Interviewer: The target is acetylglutamate kinase from Actinomycetota, possibly a single domain of it: MGLRPLKAVRRAKRGVHNVSGALVAKLGGNALALLPDALAAADGRPLVLVHGGGAQITALMTQRGIPARFVDGRRFTDLPTLACARVALADVSDELVAALRAVGREAQAFRQGELLQCTRRVDLGLVGEPATVSADAIRAAWGADRIPLIAPIGRDLDTPRLLNVNADDVAAAVAIAIEADELAFLSDVPGVMDDAGVMLQQISASAPPIVTGGMLPKLEACAAALSGGVRCVRIGAGTEVRA

The starting design is a 66-residue minibinder: MSKEDELYMEANDRLLDEVEKSDSLEELAENARKISDEYYRKSGLPIDFEANFEGVKEEYEEYKKR

The two are predicted to dock like this:
């Protein structure tokens, strides 16, 4: 016995896109360990996964004798760094594809900027800032019963060059482009903490708490997503970000 | 960005330009050496030719697949 379908609601004519009901989940830190949480959070909604790999990039750079450098929490990217990023991020993508397959799910991996065109952040070297995302490629993956899995690599708008992109920025740009219902930044930390180490259940993007390190770019990505029309943004399981 | 960073990224950009221009890895390597020599002349600092060329080779291989 199933529920009777709801009466069809006439879709209002408005801007380019309606809310799709999709979840965009960014897998930070140990992405493999976070995969079950992302699948559970989707709760039957269309899902897009965006992953990082900062630790894996740094590990490969160390192995190759290439010093890592960060400017305001973002990776300065020269040619040797970009080469390491592409290899390490592809390896993370491959691990996630295999993990999804082990639980009966198929991924459509986008490893090399296939979805993402960027303007260049010259102050960071070979780093992109998202400009456009191919929503059609995401919808095509869903139509094939595949979960889009996006590595944080983009293509320069002006040249056919690959660029390193901050994974939080990618997740926000993807969520905006597909009009996602929810954007969740998952990691091994449960949310944003106050000065006393207590998790904040809700924060404001327009009046955020004082944060340091990698949380600052993440809050910037949250603000961008909300400004672009994403209805719900979360950091971890425990912190909701409001406009 | 320091002046050294600007010169270094200029060298990186020139190496990327050679990816598009080169018809072989041998030609790419020859031009990469010229760019590395010019960087040394301008900055007085050596560029890590092997690390930078490895990145250039990987970019060349990816460009040729497109």
């Amino acid at each position: 016995m199933g529920l009777r379908p709801l009466k069809a609601v006439r879709r209002a004519k408005r801007g380019v896109h309606n809310v799709s009901g999709a979840l965009v989940a960014k897998l930070g830190g140990n992405a493999l360990a976070l995969l079950p949480d992302a699948l559970a959070a989707a709760d039957g909604r269309p899902l897009v996964l965006v992953h990082g790999g900062g630790a894996q990039i740094t590990a490969l750079m160390t192995q190759r004798g290439i010093p890592a450098r960060f400017v305001d929490g973002r990776r300065f990217t020269d040619l040797p760094t970009l080469a390491c990023a592409r290899v390490a991020l592809a390896d993370v993508s491959d691990e996630l594809v295999a993990a999804l397959r082990a639980v009966g799910r198929e991924a459509q991996a986008f490893r090399q900027g296939e979805l993402l065109q960027c303007t260049r952040r010259v102050d960071l070297g070979l780093v992109g800032e998202p400009a456009t995302v191919s929503a059609d490629a995401i919808r095509a993956a869903w139509g094939a019963d595949r979960i889009p899995l996006i590595a944080p690599i983009g293509r320069d708008l002006d040249t056919p060059r690959l660029l390193n992109v901050n994974a939080d920025d990618v997740a926000a740009a993807v969520a905006i482009a597909i009009e996602a219902d929810e954007l969740a930044f998952l990691s091994d930390v449960p949310g944003v903490m106050d000065d006393a180490g207590v998790m904040l259940q809700q924060i404001s993007a327009s009046a955020p708490p004082i944060v340091t390190g990698g949380m600052l770019p993440k809050l910037e990505a949250c603000a961008a997503a909300l400004s672009g029309g994403v209805r719900c943004v979360r950091i971890g399981a425990g912190t909701e970000v409001r406009a | 960005m320091s002046k050294e960073d600007e010169l270094y990224m200029e060298a990186n950009d020139r190496l990327l330009d050679e990816v598009e221009k080169s018809d072989s890895l041998e030609e790419l390597a020859e031009n990469a050496r010229k760019i590395s020599d010019e960087y040394y002349r301008k900055s007085g600092l050596p560029i890590d030719f092997e690390a930078n060329f490895e990145g250039v080779k990987e970019e060349y291989e990816e460009y040729k697949k497109r």

How does it sit?

Designer: Its first helix runs along target F76, D78, L79 and L126, with acidic side chains reaching R69, R120 and R161. Its third helix meets target L79, P80, R64 and R86. All structures and effects on binding here are computational predictions, not measurements.

Interviewer: Binder M9 lies against target F76, D78, G125 and L126. What does M9Q do?

Designer: The predicted effect is negative, and the variant has no reliable placement. A polar amide probably suits this largely nonpolar patch less well than methionine.

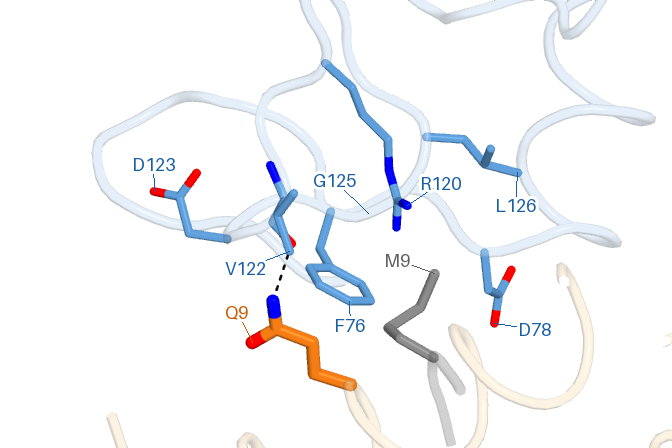
M9Q near target F76, D78 and L126, with the old side chain gray, the new one orange and target residues blue. Each close-up shows one of several predicted models, with close polar atoms joined by dashes; some don't hold up in repeat predictions, and the text doesn't count them.

Interviewer: What about M1L+R66M? Binder M1 touches target F76 and D123, while binder R66 meets P160 and sits near the like charge of R155.

Designer: Here the predicted effect is strongly negative. The binding position becomes uncertain, so any relief of charge repulsion brings no net benefit, and neither replacement can be singled out.

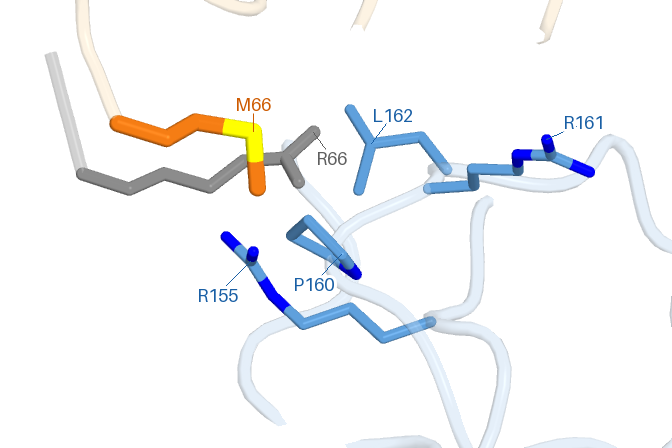
R66M near target R155, P160 and R161.

Interviewer: Y8V+D13I replaces a tyrosine that touches and hydrogen-bonds to target D78, and an aspartate salt-bridged to target R120.

Designer: That has a large negative predicted effect, with no dependable pose. Neither new side chain can make those polar interactions, which may be why.

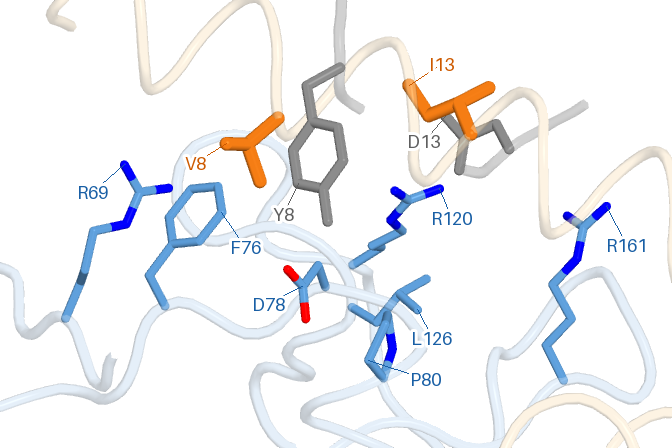
Y8V+D13I near target D78 and R120.

Interviewer: Binder A51 rests on target P80. How does A51E fare?

Designer: Its predicted effect is negative. The glutamate finds no stable partner, and binder N12 loses its packing against target L79, although E20 gains a salt bridge to target R161. Trading a small nonpolar contact for an unpaired charge is the likely cost.

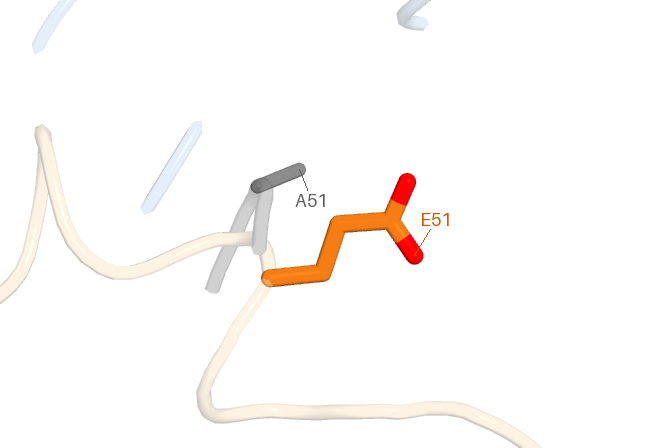
A51E, with the old binder laid onto the new pose and no target residue close enough to draw.

Interviewer: Y8H+Y63V changes the tyrosine at target D78 and another with no consistent target contact.

Designer: The prediction is a negative effect. H8 hydrogen-bonds to target R69 and D78 and touches F76, while V63 has no steady partner. The binder shifts, and its D17 loses a salt bridge to target R161 as E20 gains one. These contacts don't clearly explain the decline.

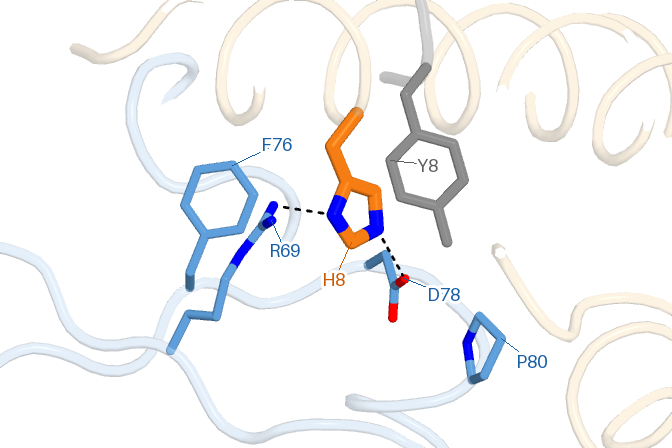
Y8H near target R69, F76 and D78.

Interviewer: And D5W+E20L? Binder D5 pairs with target R69, and E20 only grazes P160.

Designer: The predicted effect is negative, and the docking is unresolved. Removing acids from a face that meets arginines could be responsible.

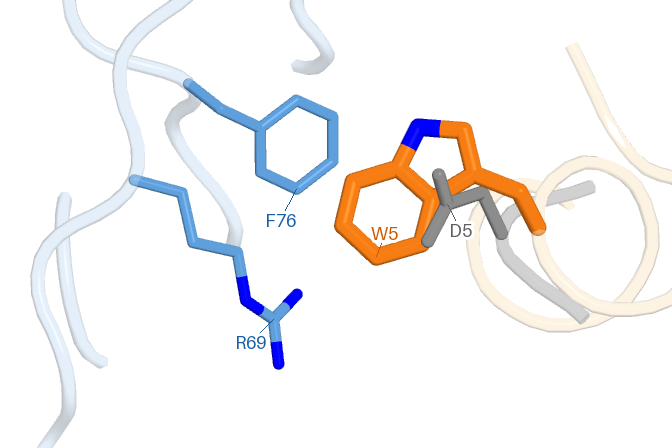
D5W near target R69 and F76.

Interviewer: Binder E59 forms a salt bridge with target R86. What happens with E59T?

Designer: A negative effect is predicted, with no trustworthy pose. Threonine gives up the charge, is probably too short to offer much nonpolar contact instead, and is a poor helix former.

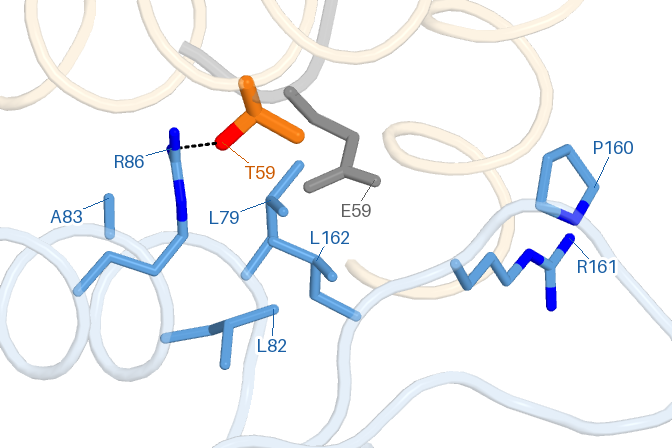
E59T near target L79, L82, A83 and R86.

Interviewer: D13W+G55Q changes the partner of target R120 and a glycine that brushes target L79 and A83.

Designer: The predicted effect is negative. W13 lies against target R120, L126 and R161, and Q55 against L79 and A83. The added contact may not repay the lost salt bridge, though either replacement could be at fault.

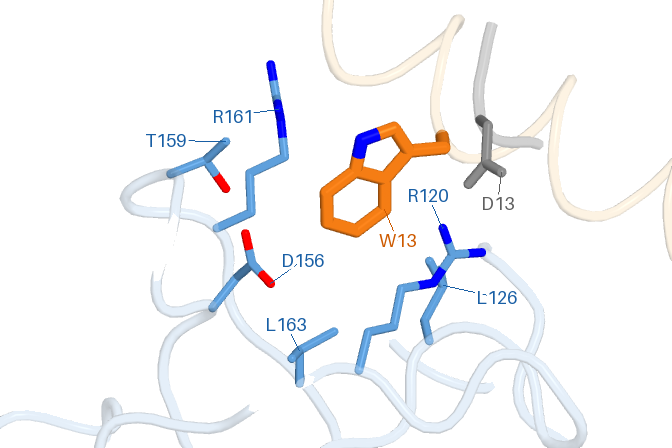
D13W near target R120, L126 and R161.

Interviewer: D13Y+R66Y alters that same aspartate and the arginine by target P160 and R155.

Designer: For this pair, the predicted effect is sharply negative, and no clear arrangement emerges. Losing the acid at R120 is again a suspect, but so is the change at the binder's tail.

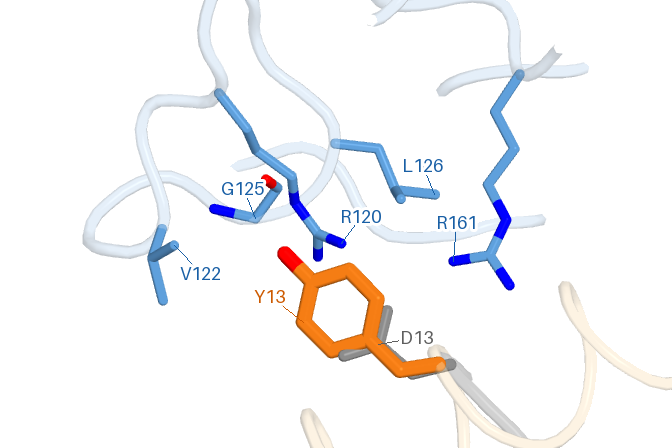
D13Y near target R120, L126 and R161, with the variant laid onto the earlier design's pose.

Interviewer: What does Y8G do to the tyrosine's hold on target D78?

Designer: The predicted effect is strongly negative, leaving the placement in doubt. This single replacement shows that the position matters. Glycine removes both ring and hydroxyl, and may loosen the helix too.

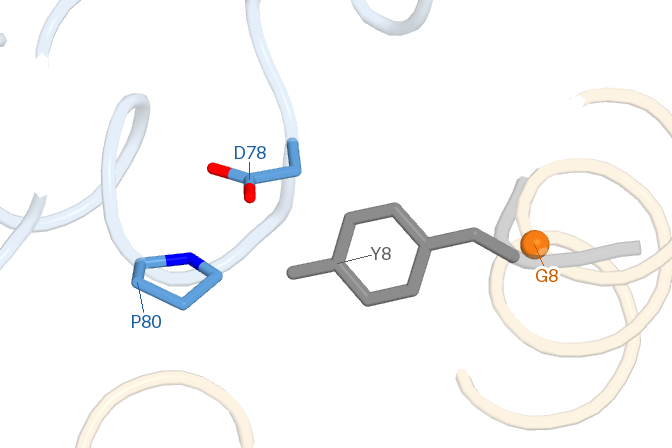
Y8G near target D78 and P80, with the variant laid onto the earlier design's pose.

Interviewer: E59K reverses the charge that pairs with target R86.

Designer: It has a large negative predicted effect and no settled pose. Lysine would probably repel the arginine, consistent with a steeper decline than threonine gives.

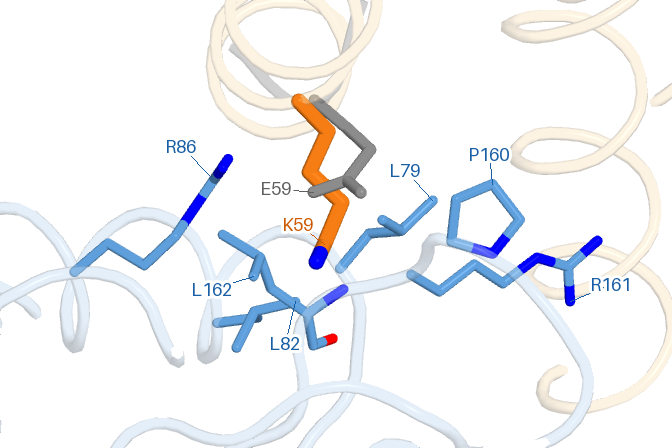
E59K near target L79, L82 and R86, with the variant laid onto the earlier design's pose.

Interviewer: D13E+E62D lengthens the acid paired with target R120 and shortens one that skims target R86 and Q112.

Designer: The predicted effect is positive, and this becomes the parent sequence. E13 keeps the R120 salt bridge, and D62 makes one with R86. The binder shifts: E20 pairs with target R161 and E59 reaches L79, while M1 leaves F76 and D123. Better charge pairing may explain the gain, but the credit can't be divided.

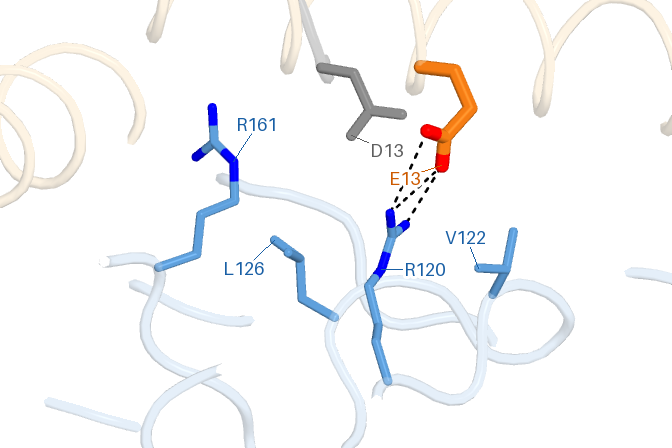
D13E near target R120, L126 and R161.

Interviewer: From that parent, what about E13D+E59I? E13 pairs with target R120, while E59 touches L79 and L82 and bridges to R86.

Designer: The predicted effect is about neutral, so the parent sequence stays. D13 still pairs with R120, and I59 contacts target L79 and A83. Nonpolar contact may substitute for the salt bridge at 59, although the two replacements could be offsetting each other.

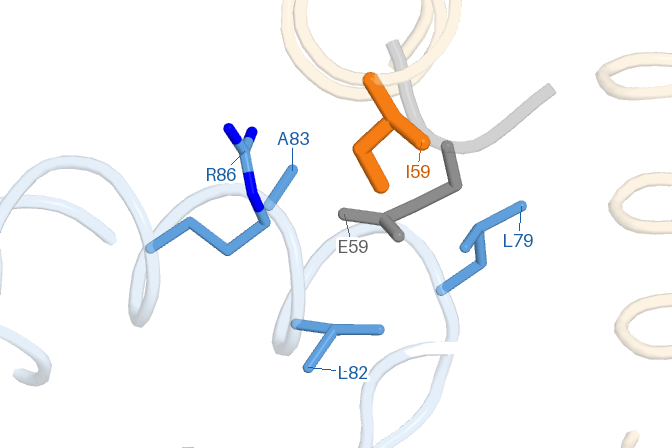
E59I near target L79, L82, A83 and R86.

Interviewer: E13F+L15H changes the partner of target R120 and a leucine against target L79.

Designer: The predicted effect is heavily negative, with no credible pose. The pair removes a charge partner and puts a polar ring by a leucine, and either might hurt.

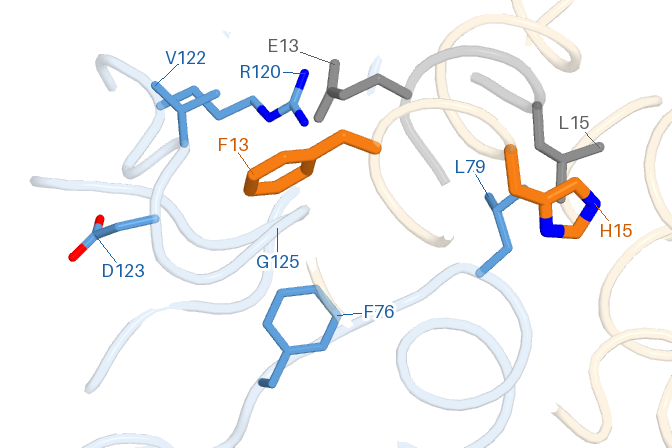
E13F+L15H near target F76, L79 and R120.

Interviewer: Binder N52 sits against target P80. How does N52H do?

Designer: A positive effect is predicted, making this the parent sequence. H52 keeps the P80 contact, and binder E59 now touches target A83 and hydrogen-bonds to its backbone. A flat ring may fit against proline better than an amide does.

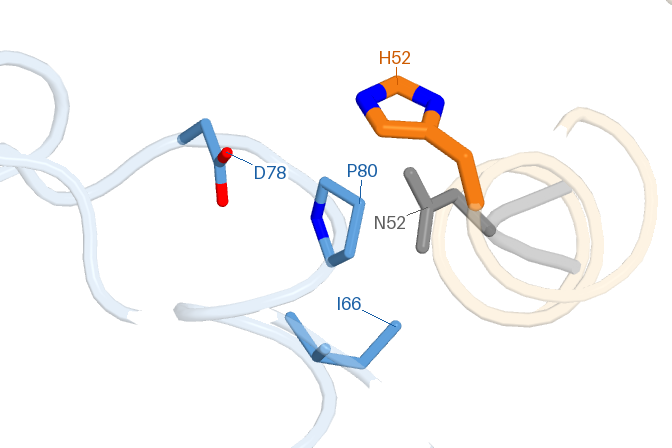
N52H near target I66, D78 and P80.

Interviewer: Now consider E59I+D62E. Both binder acids pair with target R86, and E59 also meets L79, L82 and A83, including that backbone bond.

Designer: The predicted effect is positive, and both replacements enter the parent sequence. I59 nestles against L79, L82 and A83, while E62 keeps a salt bridge to R86. Binder Y63 moves from target P160 to R161 and hydrogen-bonds to the L162 backbone, and binder R66 loses its bond to the P160 backbone. Plausibly, one acid is enough for R86, freeing 59 to cover the nonpolar patch. Isoleucine's own share isn't isolated.

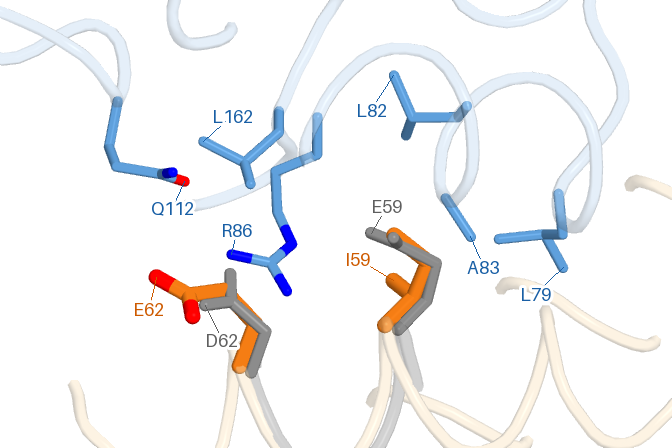
E59I+D62E near target L79, L82, A83 and R86.

Interviewer: In this parent, binder L15 only brushes target L79. What about L15M?

Designer: Its predicted effect is negative. M15 contacts L79 more fully, but the binder shifts. Its D5 gains a salt bridge to target R69, while M1 and D5 leave V71 and M1 loses its backbone hydrogen bond with D72. Closer local contact may come at the expense of the helix's tip.

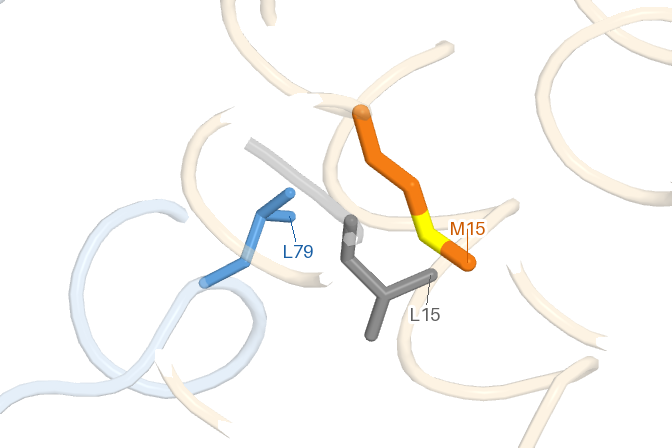
L15M near target L79.

Interviewer: Which design is best overall?

Designer: The one carrying D13E+N52H+E59I, with position 62 back at its original glutamate. It has a confidently modelled interface and is predicted to bind far better than the start: MSKEDELYMEANERLLDEVEKSDSLEELAENARKISDEYYRKSGLPIDFEAHFEGVKEIYEEYKKR

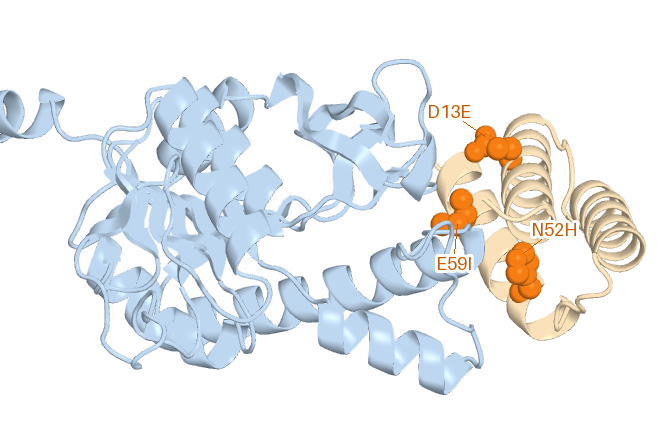
The final complex, with the target pale blue, the binder pale orange and side chains that differ from the start as orange spheres.

Interviewer: What does this target want from a binder?

Designer: The predictions favor a nonpolar center bordered by acids. Binder L16, V56 and I59 surround target L79, with H52 against P80. Y8 hydrogen-bonds to target D78, M9 covers V71 and F76, and the backbones of L79 and L162 bond with binder N12 and Y63. Around them, binder E13 pairs with target R120, D17 and E20 with R161, E58 with R64, and E62 with R86.

The predictions disfavor glycine at binder position 8, glutamine at 9, methionine at 15, glutamate at 51, and threonine or especially lysine at 59. They also favor keeping an acid at 13, since every variant without one does worse, though each carries a second replacement. Extra contact alone is not enough when it costs a charge partner or shifts the helix off its other contacts.